The target was a BadM/Rrf2 family transcriptional regulator from Myxococcota, possibly one domain of it: MRLSTKTRYGVRAIFDIAYHGQDQPGVAAQAKDIARREDIPLRYLEQIFQDLKRAGLVESKRGPRGGYSLKRSAEEITLGDVVRALQGPIEEMFVVEDTAQNSSARPRRARQSASAGAAEGSAPATELGSRAITSRTVTVALWRELATHVSQWFDSVSISDLVLRGEELGLPRAGAGQPMYYI

The starting design was a 63-residue minibinder: SIIRMLRKKIRILRKIKRTLKKLMAATPDKNSPEYKALMQFYRLVKRMLRQSIRELRRKEAQQ

A model of the two together, with the target as the first chain:
Amino acid sequence: MRLSTKTRYGVRAIFDIAYHGQDQPGVAAQAKDIARREDIPLRYLEQIFQDLKRAGLVESKRGPRGGYSLKRSAEEITLGDVVRALQGPIEEMFVVEDTAQNSSARPRRARQSASAGAAEGSAPATELGSRAITSRTVTVALWRELATHVSQWFDSVSISDLVLRGEELGLPRAGAGQPMYYI
Amino acid sequence: SIIRMLRKKIRILRKIKRTLKKLMAATPDKNSPEYKALMQFYRLVKRMLRQSIRELRRKEAQQ
């Protein structure tokens, strides 16, 4: 249910490339300029760009025209794409504690388990007959349904939609190499 | 178009709101961190839905 700081910065970085680079075709945006415009630590932004590049959302170029550009059009990139690239599957944002328990059964192995001596009363669901619908089965299904709808919402918002919103709000565009933000 | 986009987002937000309401009803401890997180998310979704409907009405009036 939460976006990481990394993901929020990544959305701003991709927005920045799309918003300011649209007036200058063929010119890549330098990470230092994006970091300055978006108030993102440059080192952290470089890490974000590595993940975005690995996900096929941006590409990098070396040399005098070097920097970062979108690998797909702003209409084809969604908030969902950015979240998945930086944070993983959106459905995993709503993982029930059972998934964490599956990866570390009996975490912490508390040596003072005398107060929890009856912990074996919670036998695995397979022993209890997995065909019966339980309240846990219903709530897991509802969490999955929630994750599906949230994923659909993120996939309904393109970077192009954000650019249009910036234009409606009157956000000034910087020229190439001009890091101009007004308020 | 922007109107079509807003209608789609509103439809999705209503599905989210409905599912959150079902999850809250299925969460017996209203003092649990889980219930409180669901309630906060539910309030956020209601706000987003209201804003999106207001924006849709504004765009429709411009048509």

The site was largely helical. Target residues L142, W143, L146, V150 and W153 formed a hydrophobic stripe, with V138 and T139 at one end and S156 and D161 beyond the other. The binder's first helix lay along this stripe, while its second reached target W143, W153, M1, F94 and the charged R165 and E168. All structures and binding outcomes here came from a predictive model, not from measurement.

Step 1 was the binder substitution E55->L. E55 formed a salt bridge with target R165 but also sat near the negative E168. Predicted affinity was essentially unchanged, and the starting design was kept. L55 made no lasting contact, so losing an attraction and a repulsion may have canceled out.

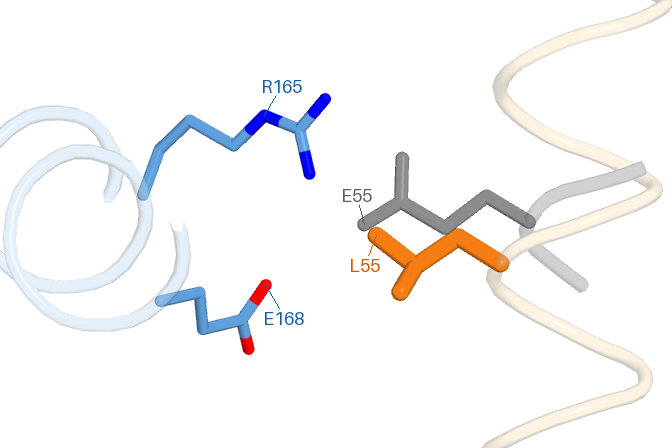
E55->L near target R165 and E168, with the old side chain gray, the new one orange and target residues blue. Dashes in these pictures mark polar contacts in a single prediction; the text counts only contacts that most of the models share.

Step 2 combined K9->Y and T19->I in the first helix, where K9 rested on target S156 and T19 on E145 and L146. The variant ranked lower. Y9 met target V157 and hydrogen-bonded to D161, and I19 kept the threonine's partners. Binder I2 and K8 gained contacts while I12 lost target Q152, suggesting a shifted helix, but neither substitution could be singled out.

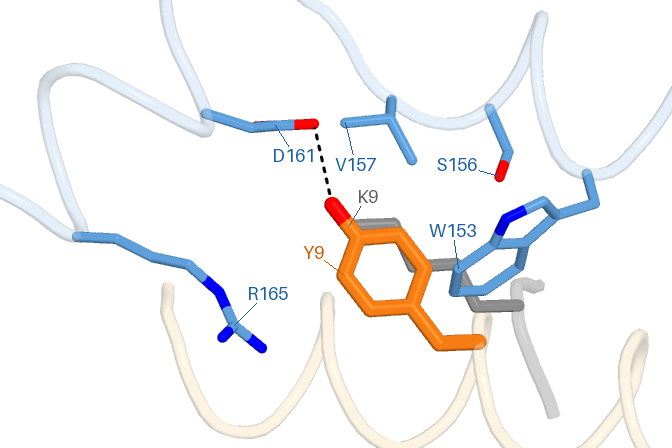
K9->Y beside target S156, V157 and D161.

Step 3 paired I16->N with L23->A. I16 lay against target H149 and V150, and L23 against L142, W143 and L146. Predicted affinity was far lower, and no reliable binding arrangement emerged. A polar amide and a small methyl group were probably poor covers for the hydrophobic stripe.

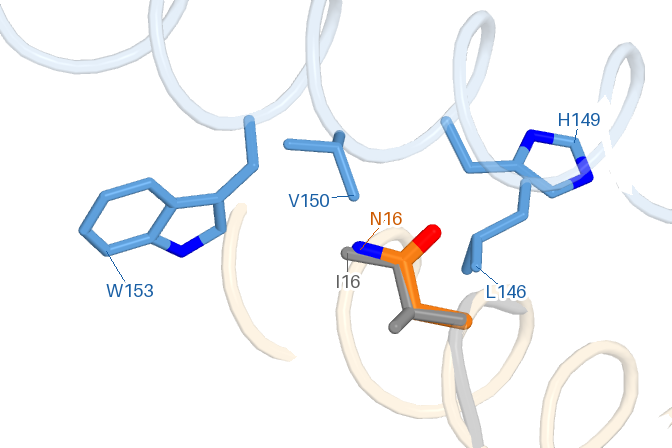
I16->N, laid onto the earlier pose, near target H149 and V150.

In step 4, K8->E and L13->I changed a lysine that grazed target S156 and a leucine that leaned on W153. This design came out behind in the prediction. Neither new residue held a steady contact. Isoleucine, which branches nearer the backbone, may have reached the tryptophan less well, though the charge reversal could also have mattered.

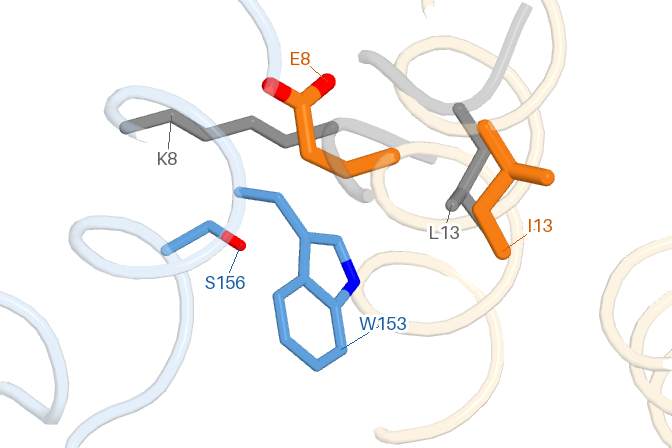
L13->I and K8->E near target W153 and S156.

Step 5 introduced I2->R and L20->F. I2 only brushed target E168, whereas L20 sat on L146. The variant ranked far lower, and the model could not place it with confidence. The phenyl ring may have crowded the middle of the interface, although the arginine's part was not separated.

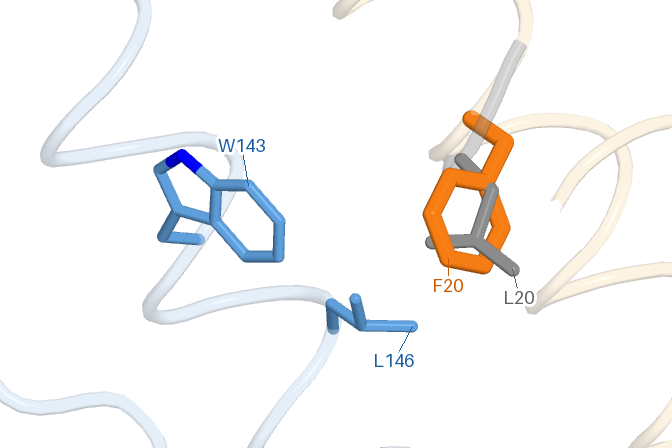
L20->F near target W143 and L146.

Step 6 brought A26->Y and K59->R. A26, late in the first helix, scarcely reached target T139 and L142, while K59 formed a salt bridge with E168. The pair was predicted to bind more tightly and became the best design so far. Y26 spread over target V138, T139 and L142, R59 kept the bridge, and binder T19 gained L142. The ring covering previously open surface was the likelier cause, but it was not tested alone.

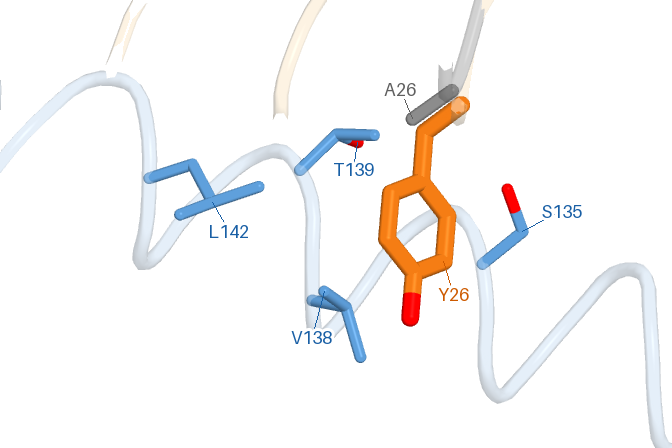
A26->Y beside target V138, T139 and L142.

Step 7 applied L13->I and L23->V to that design, changing the leucines on target W153 and on L142, W143 and L146. It fell far behind in the prediction. I13 still touched W153, but V23 lost L146, as did binder F41, and T19 lost L142. The shorter valine may have loosened the surrounding packing.

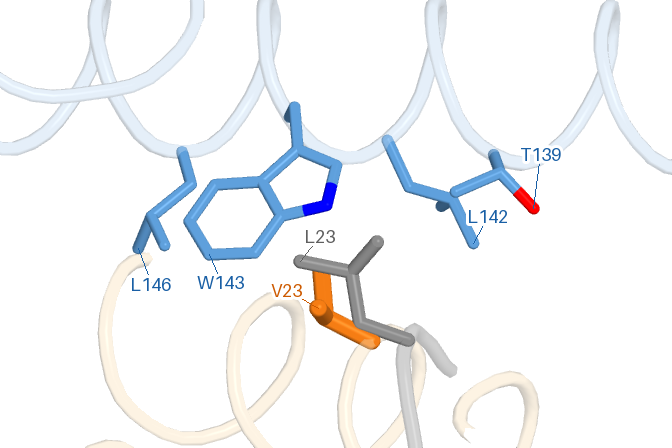
L23->V among target L142, W143 and L146.

Step 8 joined L23->R to F41->Y. L23 covered target L142, W143 and L146, and F41, from the second helix, touched L146 and V150. The design was predicted to bind far more weakly, with no trustworthy placement. Burying a charge or a hydroxyl among nonpolar groups is costly, and either could have been responsible.

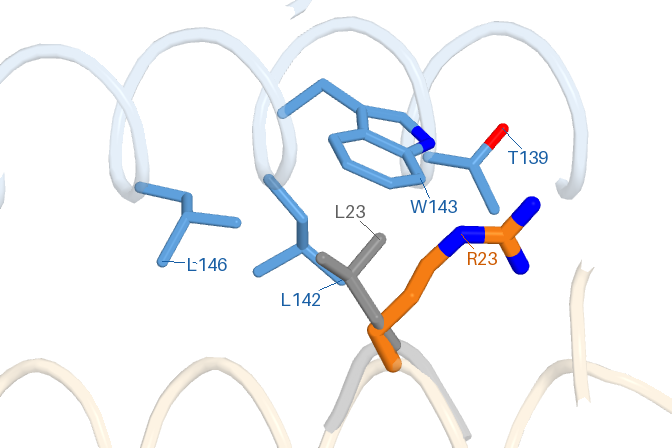
L23->R, laid onto the earlier pose, among target L142, W143 and L146.

Step 9 made K9->F and T19->Y. K9 now touched target S156 and V157, and T19 lay among L142, E145 and L146. The result ranked far lower, and its position on the target was uncertain. As in step 2, an aromatic ring at position 9 came with a larger residue at 19, so lost charge and crowding remained equally possible explanations.

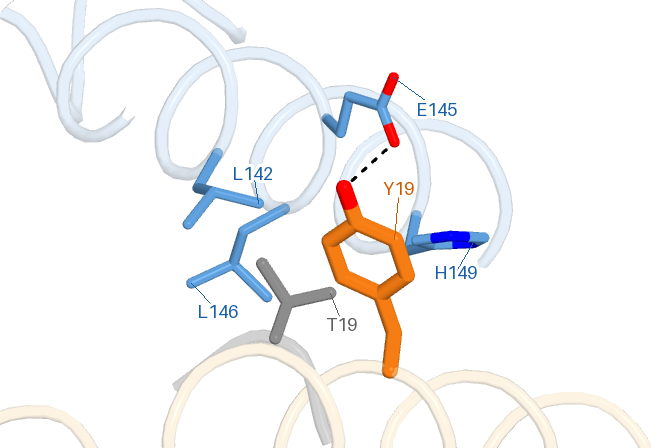
T19->Y near target L142, E145 and L146.

Step 10 was M5->E alone, at a methionine resting against target D161. Predicted affinity was higher, making this the best design so far. E5 had no persistent target contact, but binder K9 gained a salt bridge with D161 and T19 a hydrogen bond to target E145. The benefit seemed indirect, perhaps because removing the methionine let the lysine reach the aspartate.

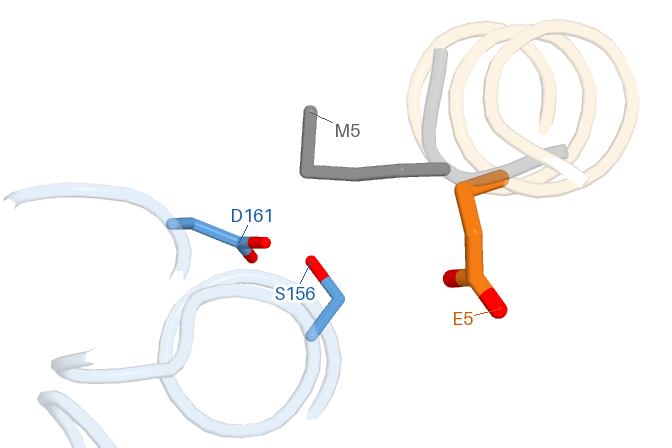
M5->E near target S156 and D161.

Step 11 tested L23->V by itself, with the leucine now touching target T139, L142, W143 and L146. The variant ranked far lower. V23 retained only L142 and W143, and binder T19 lost its hydrogen bond. This substitution alone was thus enough for a large loss, probably because valine was too short to span the patch.

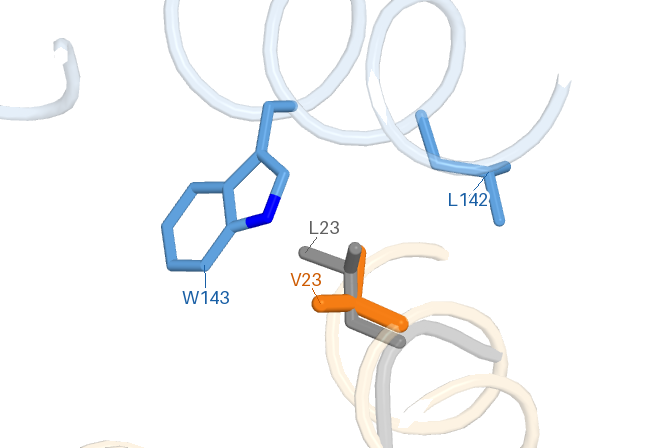
L23->V near target L142 and W143, with the old binder laid onto the new pose.

Step 12 coupled I12->W with F41->L. I12 lay on target Q152 and W153, while F41 touched M1, F94, L146 and V150. Predicted affinity dropped sharply, and no convincing complex formed. Tryptophan may have been too bulky, or leucine too small to replace the ring.

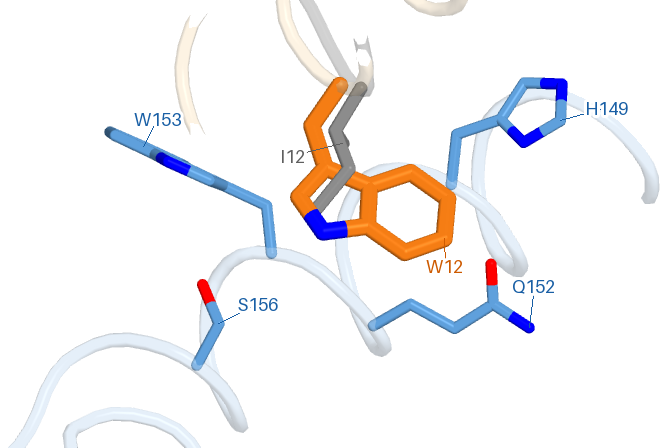
I12->W near target Q152 and W153.

In step 13, L38->S altered a second-helix leucine that leaned on target W143. The design was predicted to bind more weakly. S38 made only glancing contact with target M1 and W143, suggesting that the tryptophan needed a larger, nonpolar partner.

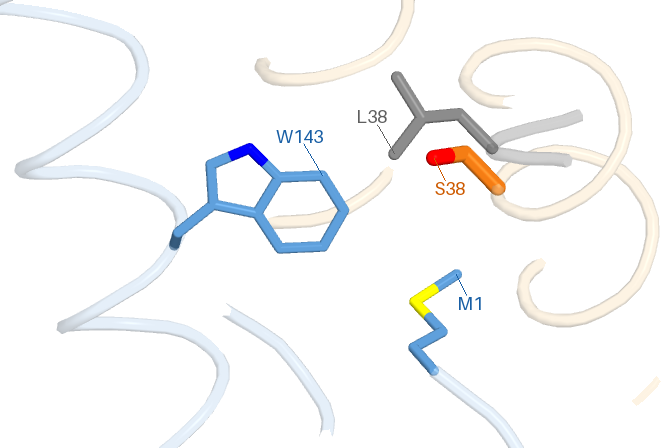
L38->S near target M1 and W143.

Step 14, K15->H, replaced a lysine lying along target H149. It came out behind in the prediction. H15 touched the same residue, so the contacts left the loss unexplained.

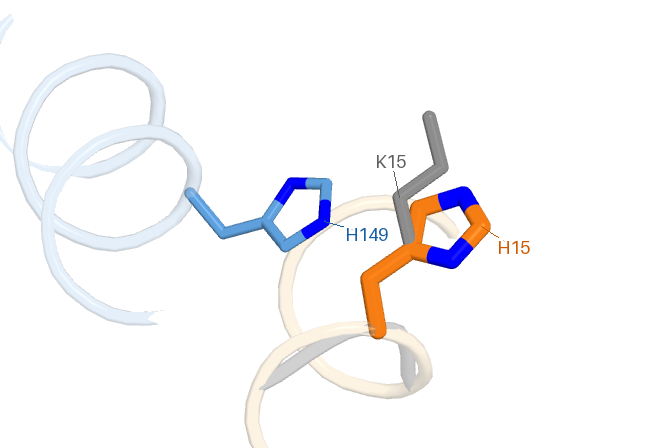
K15->H beside target H149, with the old binder laid onto the new pose.

Step 15 combined K9->R and Q62->A. K9 touched target S156 and V157 and formed a salt bridge with D161, while Q62 had no regular partner. This variant ranked higher and became the best design so far. R9 kept the lysine's contacts, reached target W153 and hydrogen-bonded to the backbone of S156, although binder T19 lost its hydrogen bond. A62 stayed off the target, so arginine's broad guanidinium group was the more plausible, though unproven, cause.

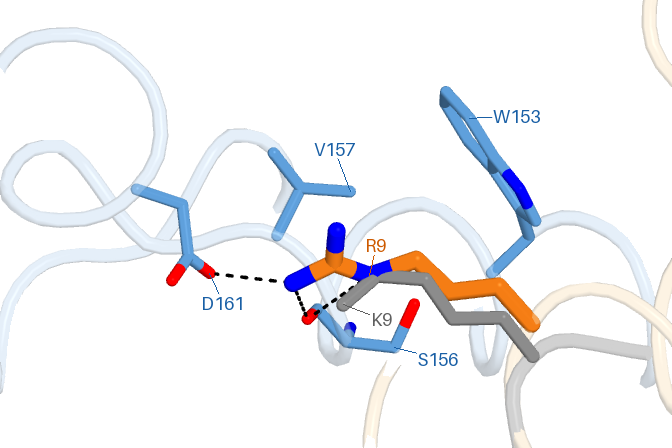
K9->R among target W153, S156, V157 and D161.

Step 16 made L20->K and Y26->M. L20 rested on target L146, and Y26 on V138, T139 and L142. The pair was predicted to bind far more weakly. K20 still met L146, and binder I16 gained it, but M26 held only V138. Both a charge on the hydrophobic stripe and the missing ring could have contributed.

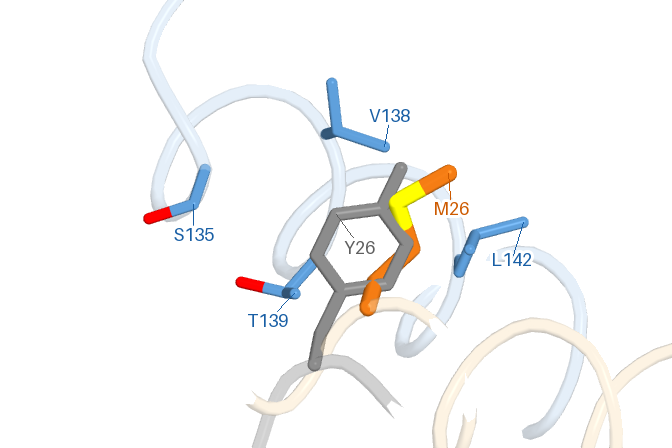
Y26->M near target V138, T139 and L142.

Step 17 was K22->I, at a lysine lying against target L142. Predicted affinity was lower. I22 kept that contact, while binder T19 lost target E145. Added hydrophobicity did not help, and the contacts gave no firm reason.

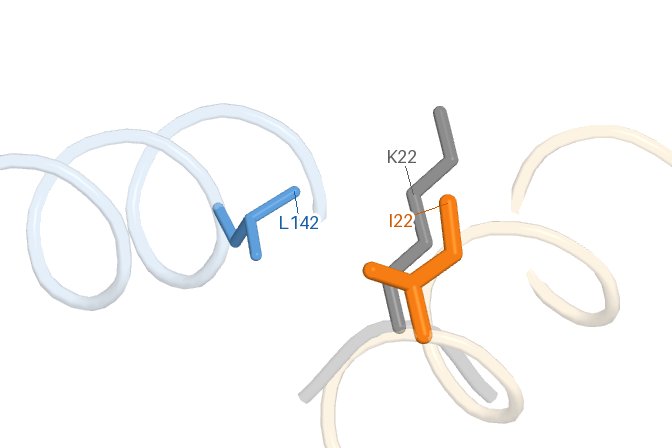
K22->I beside target L142.

The best design overall came from step 15. It carried M5->E, K9->R, A26->Y, K59->R and Q62->A, ranked far higher than the start, and had a confidently predicted interface: SIIRELRKRIRILRKIKRTLKKLMAYTPDKNSPEYKALMQFYRLVKRMLRQSIRELRRREAAQ

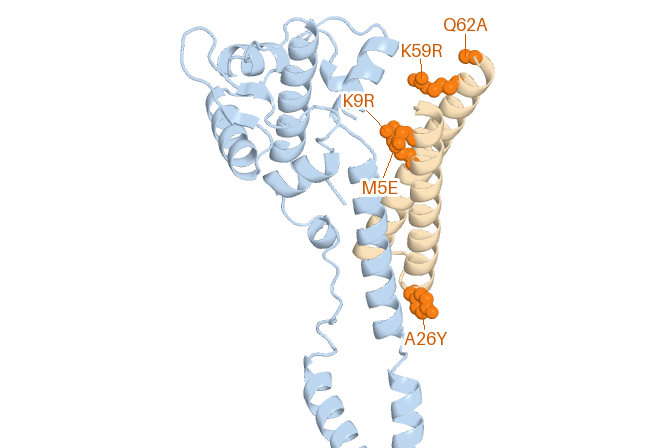
The final complex, with the target pale blue, the binder pale orange and side chains that differ from the start as orange spheres.

The predictions favored close-fitting nonpolar side chains along the target's stripe. The clearest cases were binder L23, covering target L142, W143 and L146, and L38, against W143. Binder I12, L13, I16, L20 and F41 completed this core, though they were changed only in pairs.

The gains came at the ends of the stripe. The favored design had tyrosine at binder position 26 over target V138, T139 and L142, arginine at 9 reaching S156 and D161, and glutamate rather than methionine at 5. It also kept a positive residue at 59 facing target E168, and lysine was preferred at 15 and 22.

The predictions argued against shortening binder L23 or L38, against adding polarity or bulk to the core, and against pairing an aromatic residue at 9 with a larger one at 19.